Designing a nanobody against a DUF4176 domain-containing protein

The target is a DUF4176 domain-containing protein from Streptococcaceae, possibly one domain of it: MNKPEHILPIGTVVLTETGEVPLMIISRASLYDDNGEIGYFDYAAVPYPEGMGNDNEYLFFNHEDIADVIYFGYINSHEQIFAEQYDELVKESGYKKLTLDPSQIK

The starting nanobody, numbered sequentially along the chain, is: QVQLVETGGGLVQPGGSLRLSCAASGFTVSTAFMGWARQVPGKGLEWVSYIYRSGKLYYQSSVKGRFTISRDNAKSTVYLQMNSLKPEDTAVYYCARRVTDYSSSPYGTAKYYWGQGTQVTVSS

Predicted complex (target, then binder):
Amino acid sequence: MNKPEHILPIGTVVLTETGEVPLMIISRASLYDDNGEIGYFDYAAVPYPEGMGNDNEYLFFNHEDIADVIYFGYINSHEQIFAEQYDELVKESGYKKLTLDPSQIK
Amino acid sequence: QVQLVETGGGLVQPGGSLRLSCAASGFTVSTAFMGWARQVPGKGLEWVSYIYRSGKLYYQSSVKGRFTISRDNAKSTVYLQMNSLKPEDTAVYYCARRVTDYSSSPYGTAKYYWGQGTQVTVSS
Repeated sequence: MNKPEHILPIGTVVLTETGEVPLMIISRASLYDDNGEIGYFDYAAVPYPEGMGNDNEYLFFNHEDIADVIYFGYINSHEQIFAEQYDELVKESGYKKLTLDPSQIK
Repeated sequence: QVQLVETGGGLVQPGGSLRLSCAASGFTVSTAFMGWARQVPGKGLEWVSYIYRSGKLYYQSSVKGRFTISRDNAKSTVYLQMNSLKPEDTAVYYCARRVTDYSSSPYGTAKYYWGQGTQVTVSS
């Protein structure tokens, strides 16, 4: 399924470019404390179908990390407005975008 | 068990060509992030080229236009066609698979699987 350019709705199930398990999106513009520096990822997700594990931890990634959309989440008018404003909202937030860069070998 | 085995290295004159092959087992090649890295003597590893799950490609600027990565899903094999080889391309070339491993971090960390490497020497 083709990946749209806009942020995806909660409930969307995806496969990432380098991941092996499906992930279900549960949050957008998700803040993460990177060793005292707070930034954001486009998405926080849980593994599908298992859902949130016992440690209540989310799995994080960005729109560009998505290889395939398996199932789109529910979209109503409120979600459409959020998606249309998302890029400007994260830009205005002042938080840096966190990324995983596959071009670096560690 | 994941296994990556490179073949096709050797000695070639400048301007020549080589085709590297990476035979993969223990995972599905058609949906994996795979690529080629090289280690130039006295330097660290660097990505040469890779292919994402989606089929999107990357080439290091120094090899773009000369090297072509491809995969043959039926043979579980990834190739690097290297044309117009230069002495600067001399290195050990490694096939790699990269997987996001969430077991050690909530945002995932890279887990790499490497082959044994194959020597490419470009010399007059």

All structures and binding outcomes here are computational predictions, not experimental measurements.

What happens when the binder's third loop, CDR3, takes Val99 to Pro, Tyr102 to Trp and Tyr112 to Val?

Result: The combination is predicted to be neutral, and the start remains the best design so far. The start cannot be placed reliably on the target, whereas the variant rests Pro99 against target Glu20 and Trp102 against target Leu100, with Val112 finding no lasting partner. These contacts do not explain the lack of gain.

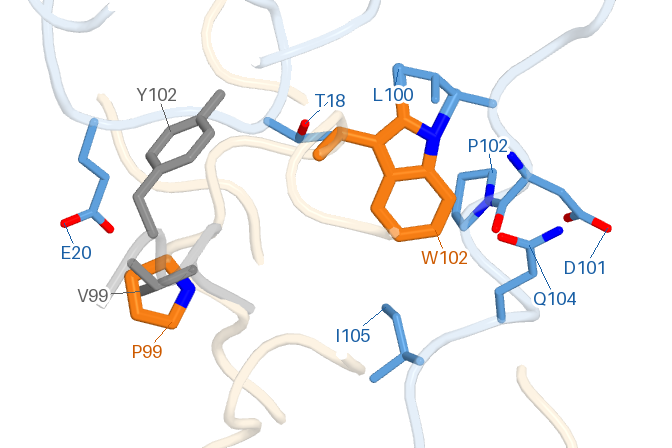
Val99 to Pro and Tyr102 to Trp, with old side chains gray, new ones orange, and target residues, including Glu20 and Leu100, blue. Throughout, dashed lines are the polar contacts of just the one model drawn; the description keeps to bonds found in a majority of the models.

How does the binder fare with Tyr52 to Glu in CDR2, plus Arg97 to Gly and Tyr107 to Phe in CDR3?

Result: Predicted affinity falls. Neither design has a dependable binding position, so no contact can be blamed.

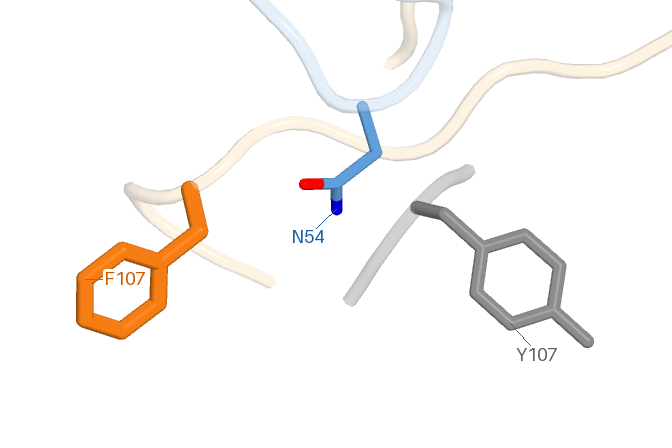
Tyr107 to Phe, with target Asn54.

What does Thr100 to Ile in CDR3 do alone?

Result: It is computed to be unfavorable. Trading a hydroxyl for more hydrocarbon leaves the binder's placement unresolved.

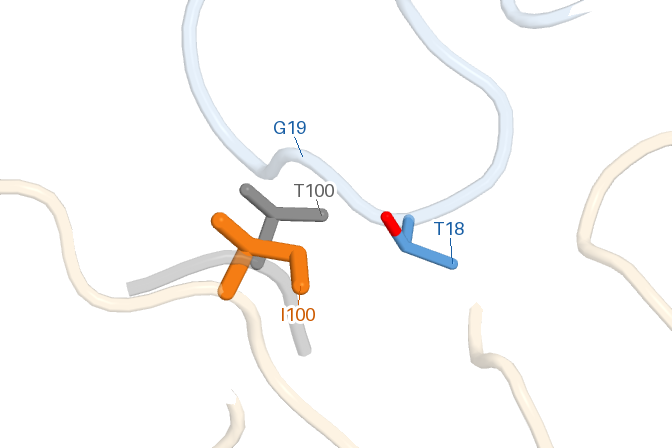
Thr100 to Ile, with target Thr18 and Gly19.

What about Thr100 to Val with Pro106 to Gly, both in CDR3?

Result: This variant is inferior by the score. Glycine generally loosens a loop, but the modelled complex is too uncertain to show a cause.

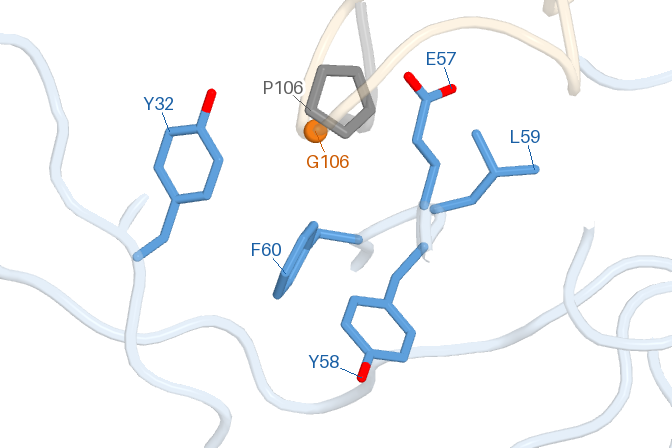
Pro106 to Gly, with target Tyr32 and Tyr58.

Does Arg53 to Gln in CDR2 make a difference?

Result: It is predicted to be deleterious. A positive charge is removed, though there is no reliable interface in which to trace its role.

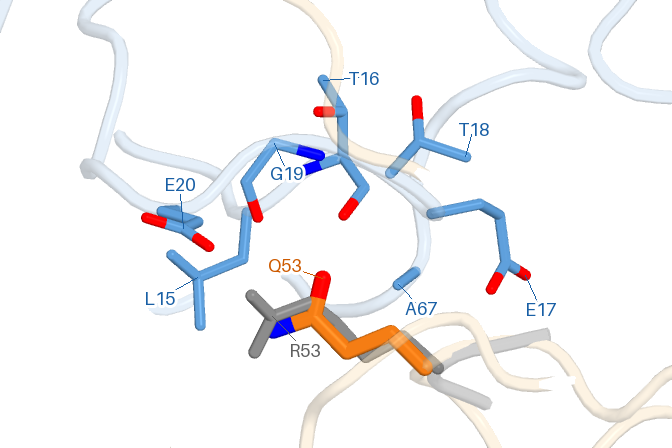
Arg53 to Gln, with target Glu17 and Glu20.

What if Arg53 to Lys comes with the CDR3 substitutions Arg98 to Tyr and Tyr107 to Phe?

Result: Predicted affinity falls. Lysine preserves the charge at binder position 53, but the placement remains doubtful and the loss unexplained.

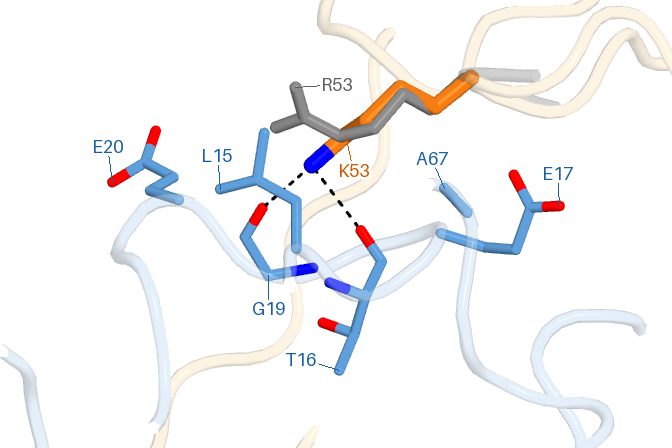
Arg53 to Lys, with target Glu17 and Ala67.

What follows from Phe33 to Tyr in CDR1 and Ser54 to Asn in CDR2?

Result: The pair is computed to be unfavorable, so the start is still the best design so far. Both new side chains can form hydrogen bonds, yet no trustworthy interface emerges.

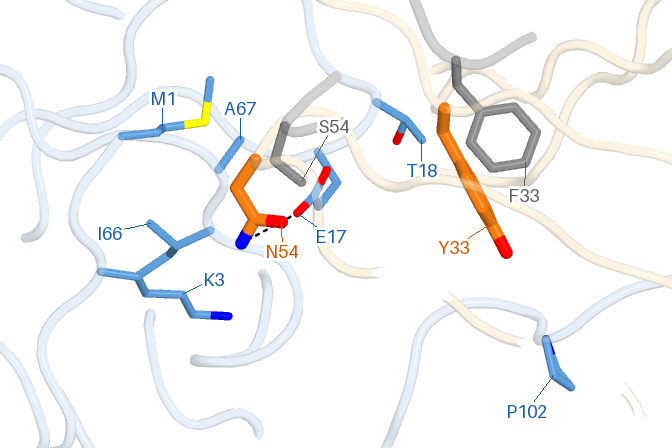
Phe33 to Tyr and Ser54 to Asn, with target Glu17, Thr18 and Pro102.

How does Tyr107 to Arg in CDR3 fare alone?

Result: Predicted affinity rises, and the substitution is carried forward. The binder now takes a defined position. Its Arg107 lies against target Tyr32 and Phe41, forms a salt bridge with target Asp34 and hydrogen bonds to the backbone of target Thr99. Arginine plausibly suits this patch because its flat, positive tip complements both aromatic rings and an acid.

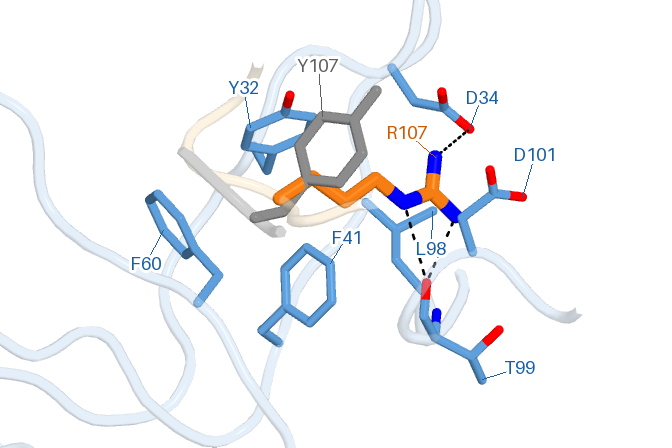
Tyr107 to Arg, with target Tyr32, Asp34 and Phe41.

What comes of Phe33 to Asn, Ser54 to Gly and Arg107 to Tyr, one in each binding loop?

Result: The variant is far inferior by the score and loses its defined placement. Binder Phe33 had covered target Thr18, while binder Ser54 had hydrogen bonded to target Glu17 and touched target Ala67. Shrinking both while giving up the Arg107 salt bridge probably removes several supports, whose shares cannot be separated.

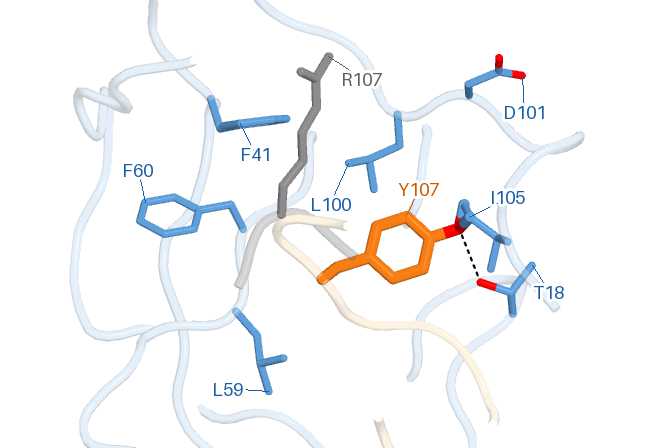
Arg107 to Tyr, with target Phe41 and Leu100.

What is the effect of Arg53 to Thr and Ser54 to Met in CDR2, with Tyr102 to Ala in CDR3?

Result: Predicted affinity falls sharply, and the binding position becomes uncertain. Binder Arg53 and Ser54 had held the target loop around Glu17 through hydrogen bonds. Binder Tyr102 had leaned on target Leu59 and bonded to the backbone of target Phe60. Disturbing either patch could account for the loss.

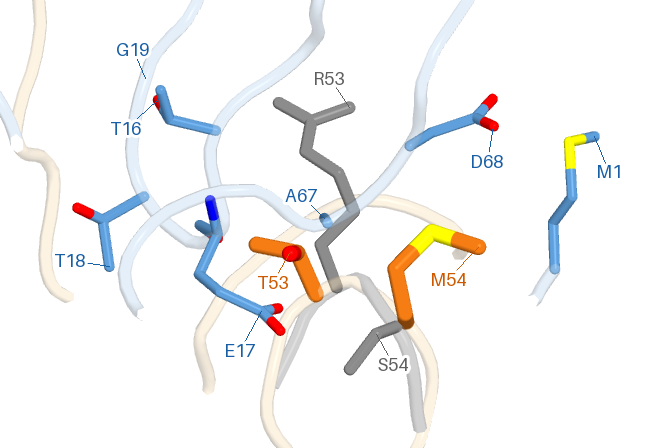
Arg53 to Thr and Ser54 to Met, with target Glu17 and Ala67.

How does the design respond to Thr100 to Ile, Thr109 to Ser and Tyr112 to Asp, all in CDR3?

Result: It is far superior by the score, and all three are carried forward. Binder Ile100 gives up threonine's side-chain hydrogen bond to target Thr18 but keeps the backbone one, and nestles among target Thr18, Pro102 and Ile105. Binder Ser109, like the threonine before it, only grazes the target, and Asp112 loses the tyrosine's hold on target Ser103. The whole binder shifts, bringing its Trp47 and Tyr50 to that serine while its framework leaves target Ile105.

Better nonpolar packing at position 100 is a plausible contributor, but it is not isolated here. The same substitution was predicted to be deleterious in the starting design, so any benefit seems to depend on its surroundings.

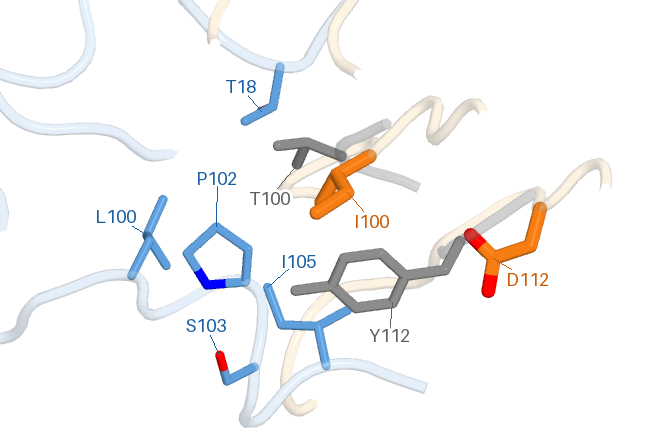
Thr100 to Ile and Tyr112 to Asp, with target Thr18, Pro102, Ser103 and Ile105.

What happens with Tyr58 to Gln in CDR2 and Asp101 to Tyr in CDR3?

Result: The pair is predicted to be beneficial and joins the best design so far. Binder position 58 stays at the fringe of the interface. Where binder Asp101 only brushed target Leu59, Tyr101 fits against target Gly19, Leu23 and Leu59 and hydrogen bonds to the backbone of target Glu20 and Val21. Elsewhere, binder Ser103 gains a hydrogen bond and binder Lys56 loses one. The ring probably suits this leucine-lined site better than a short acid, although the two substitutions are not tested apart.

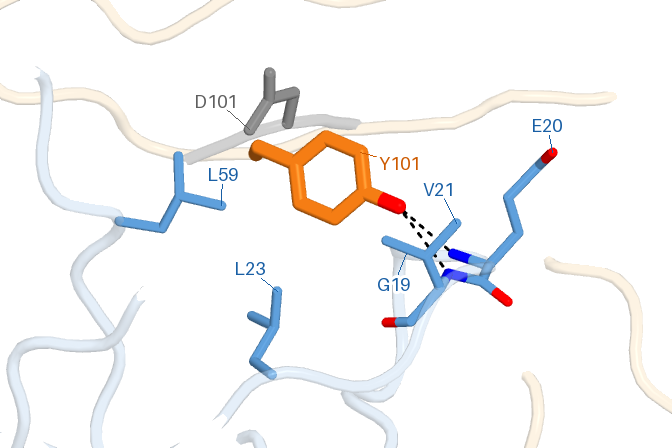
Asp101 to Tyr, with target Gly19, Leu23 and Leu59.

What do Tyr101 to Asp, Ser104 to Gly and Pro106 to Ile do together in CDR3?

Result: They are computed to be unfavorable. Binder positions 104 and 106 had little or no contact, and now Gly104 bonds to the backbone of target Tyr58 while Ile106 meets target Tyr32, Asp34, Phe41 and Leu100. However, binder Asp101 merely skims target Leu59, and binder Ser103 loses its bond to target Tyr32. The losses appear to outweigh the gains.

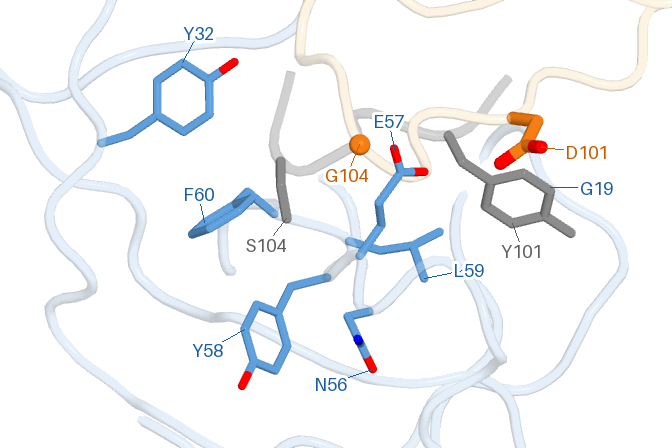
Tyr101 to Asp and Ser104 to Gly, with target Tyr32, Tyr58 and Leu59.

How about Tyr50 to Leu and Ser54 to His in CDR2, with Ile100 to Met in CDR3?

Result: Predicted affinity falls steeply. Binder Leu50 still touches target Pro102 but lacks tyrosine's hydrogen bonds to target Ser103. Binder His54 trades a side-chain bond to target Glu17 for bonds to target Ala67 and Asp68, and binder Met100 keeps isoleucine's contacts. The lost hydroxyls and methionine's flexibility may matter, but the contacts do not fully explain so large a drop.

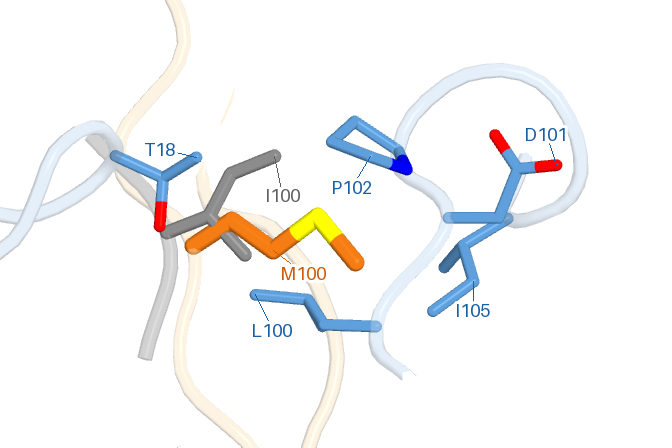
Ile100 to Met, with target Thr18, Pro102 and Ile105.

What does Phe33 to Glu in CDR1 do by itself?

Result: It is predicted to be strongly deleterious, and the binder no longer has a reliable position. Its Phe33 had rested against target Thr18 and Pro102. Glutamate would put a charge against this largely nonpolar surface, probably shedding water at a cost that nothing repays.

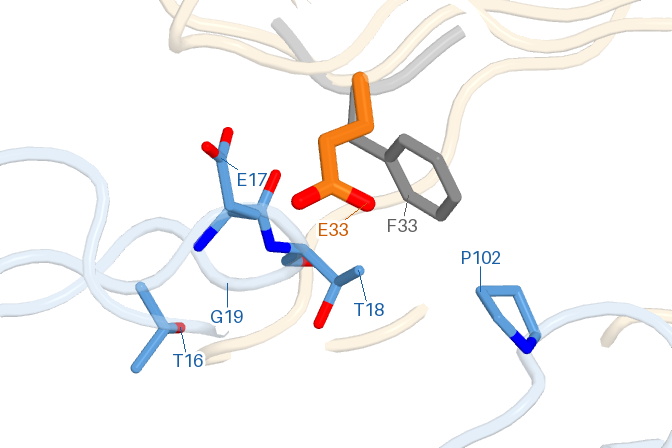
Phe33 to Glu, with target Thr18 and Pro102.

What follows from Tyr52 to Arg in CDR2, with Tyr102 to Leu and Arg107 to Met in CDR3?

Result: The set is computed to be highly unfavorable, leaving the placement unresolved. Binder Tyr52 had covered target Glu17, Thr18 and Pro102, and binder Tyr102 had sat among target Tyr32, Phe41, Leu100 and Ile105. In the best design so far, binder Arg107 has lost its earlier salt bridge and only grazes target Tyr32, so the missing rings are the likelier cause.

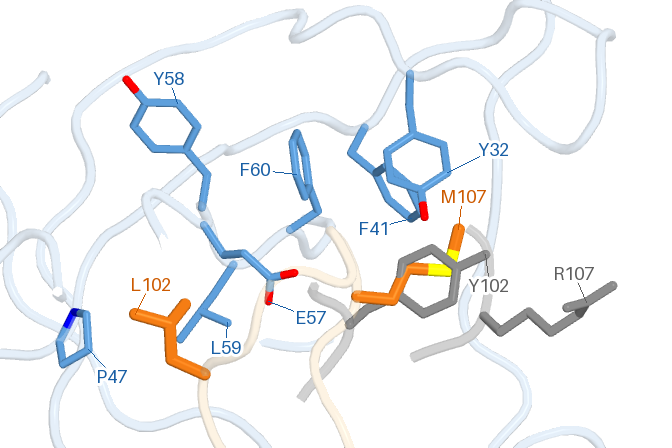
Tyr102 to Leu and Arg107 to Met, with target Tyr32, Phe41 and Phe60.

How does the binder fare with Phe33 to Leu in CDR1, plus Tyr101 to Glu and Ser104 to Gly in CDR3?

Result: The variant is inferior by the score. Binder Leu33 retains contact with target Thr18 and Pro102, and binder Gly104 gains a backbone bond to target Tyr32. Binder Glu101 keeps the bonds to the target backbone at Glu20 and Val21 but misses target Leu23 and Leu59. Among other rearrangements, binder Tyr50 loses its hydrogen bonds to target Ser103. Either loss, or the smaller side chain at 33, could contribute.

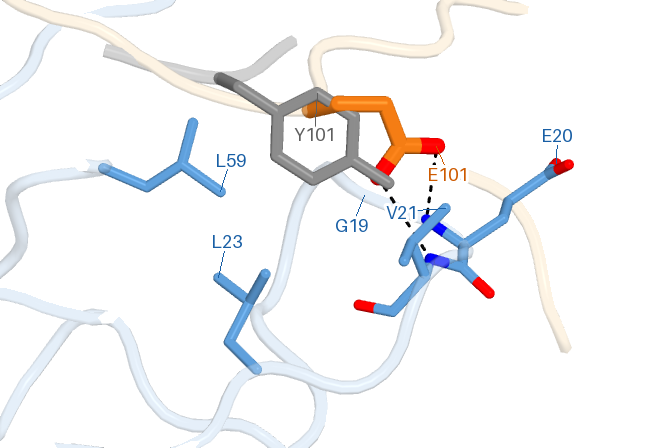
Tyr101 to Glu, with target Val21, Leu23 and Leu59.

The best design overall carries Tyr58 to Gln, Thr100 to Ile, Asp101 to Tyr, Tyr107 to Arg, Thr109 to Ser and Tyr112 to Asp. It is far superior to the start by the score, and its interface is predicted with confidence.

Its sequence is: QVQLVETGGGLVQPGGSLRLSCAASGFTVSTAFMGWARQVPGKGLEWVSYIYRSGKLQYQSSVKGRFTISRDNAKSTVYLQMNSLKPEDTAVYYCARRVIYYSSSPRGSAKDYWGQGTQVTVSS

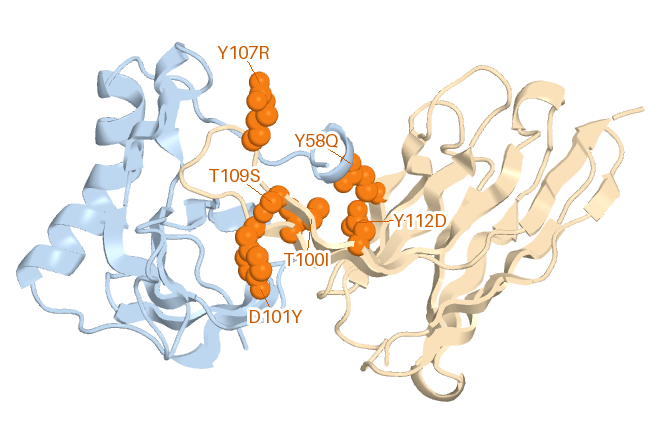
The final complex, with the target pale blue, the binder pale orange and side chains that differ from the start as orange spheres.

The predictions favor a binder that covers the target's nonpolar patches while hydrogen bonding to the backbone beside them. In CDR3, that means a branched nonpolar Ile100 against target Thr18, Pro102 and Ile105, an aromatic Tyr101 reaching target Leu23 and Leu59, and Tyr102 beside target Tyr32 and Phe41. Binder Arg97 adds a salt bridge to target Glu20. Binder Arg107 is predicted to be beneficial when introduced, though it ends up at the periphery.

In the other loops, the predictions favor rings at binder Phe33 and Tyr52 over target Thr18 and Pro102, a hydroxyl-bearing Tyr50 for target Ser103, and the hydrogen bonding of binder Arg53 and Ser54 around target Glu17. The clearest thing to avoid is an acid at binder position 33. Variants with acids at 101, nonaromatic residues at 50, 52 or 102, or replacements at 53 and 54 also have lower predicted affinity, although most of that evidence comes from combined substitutions.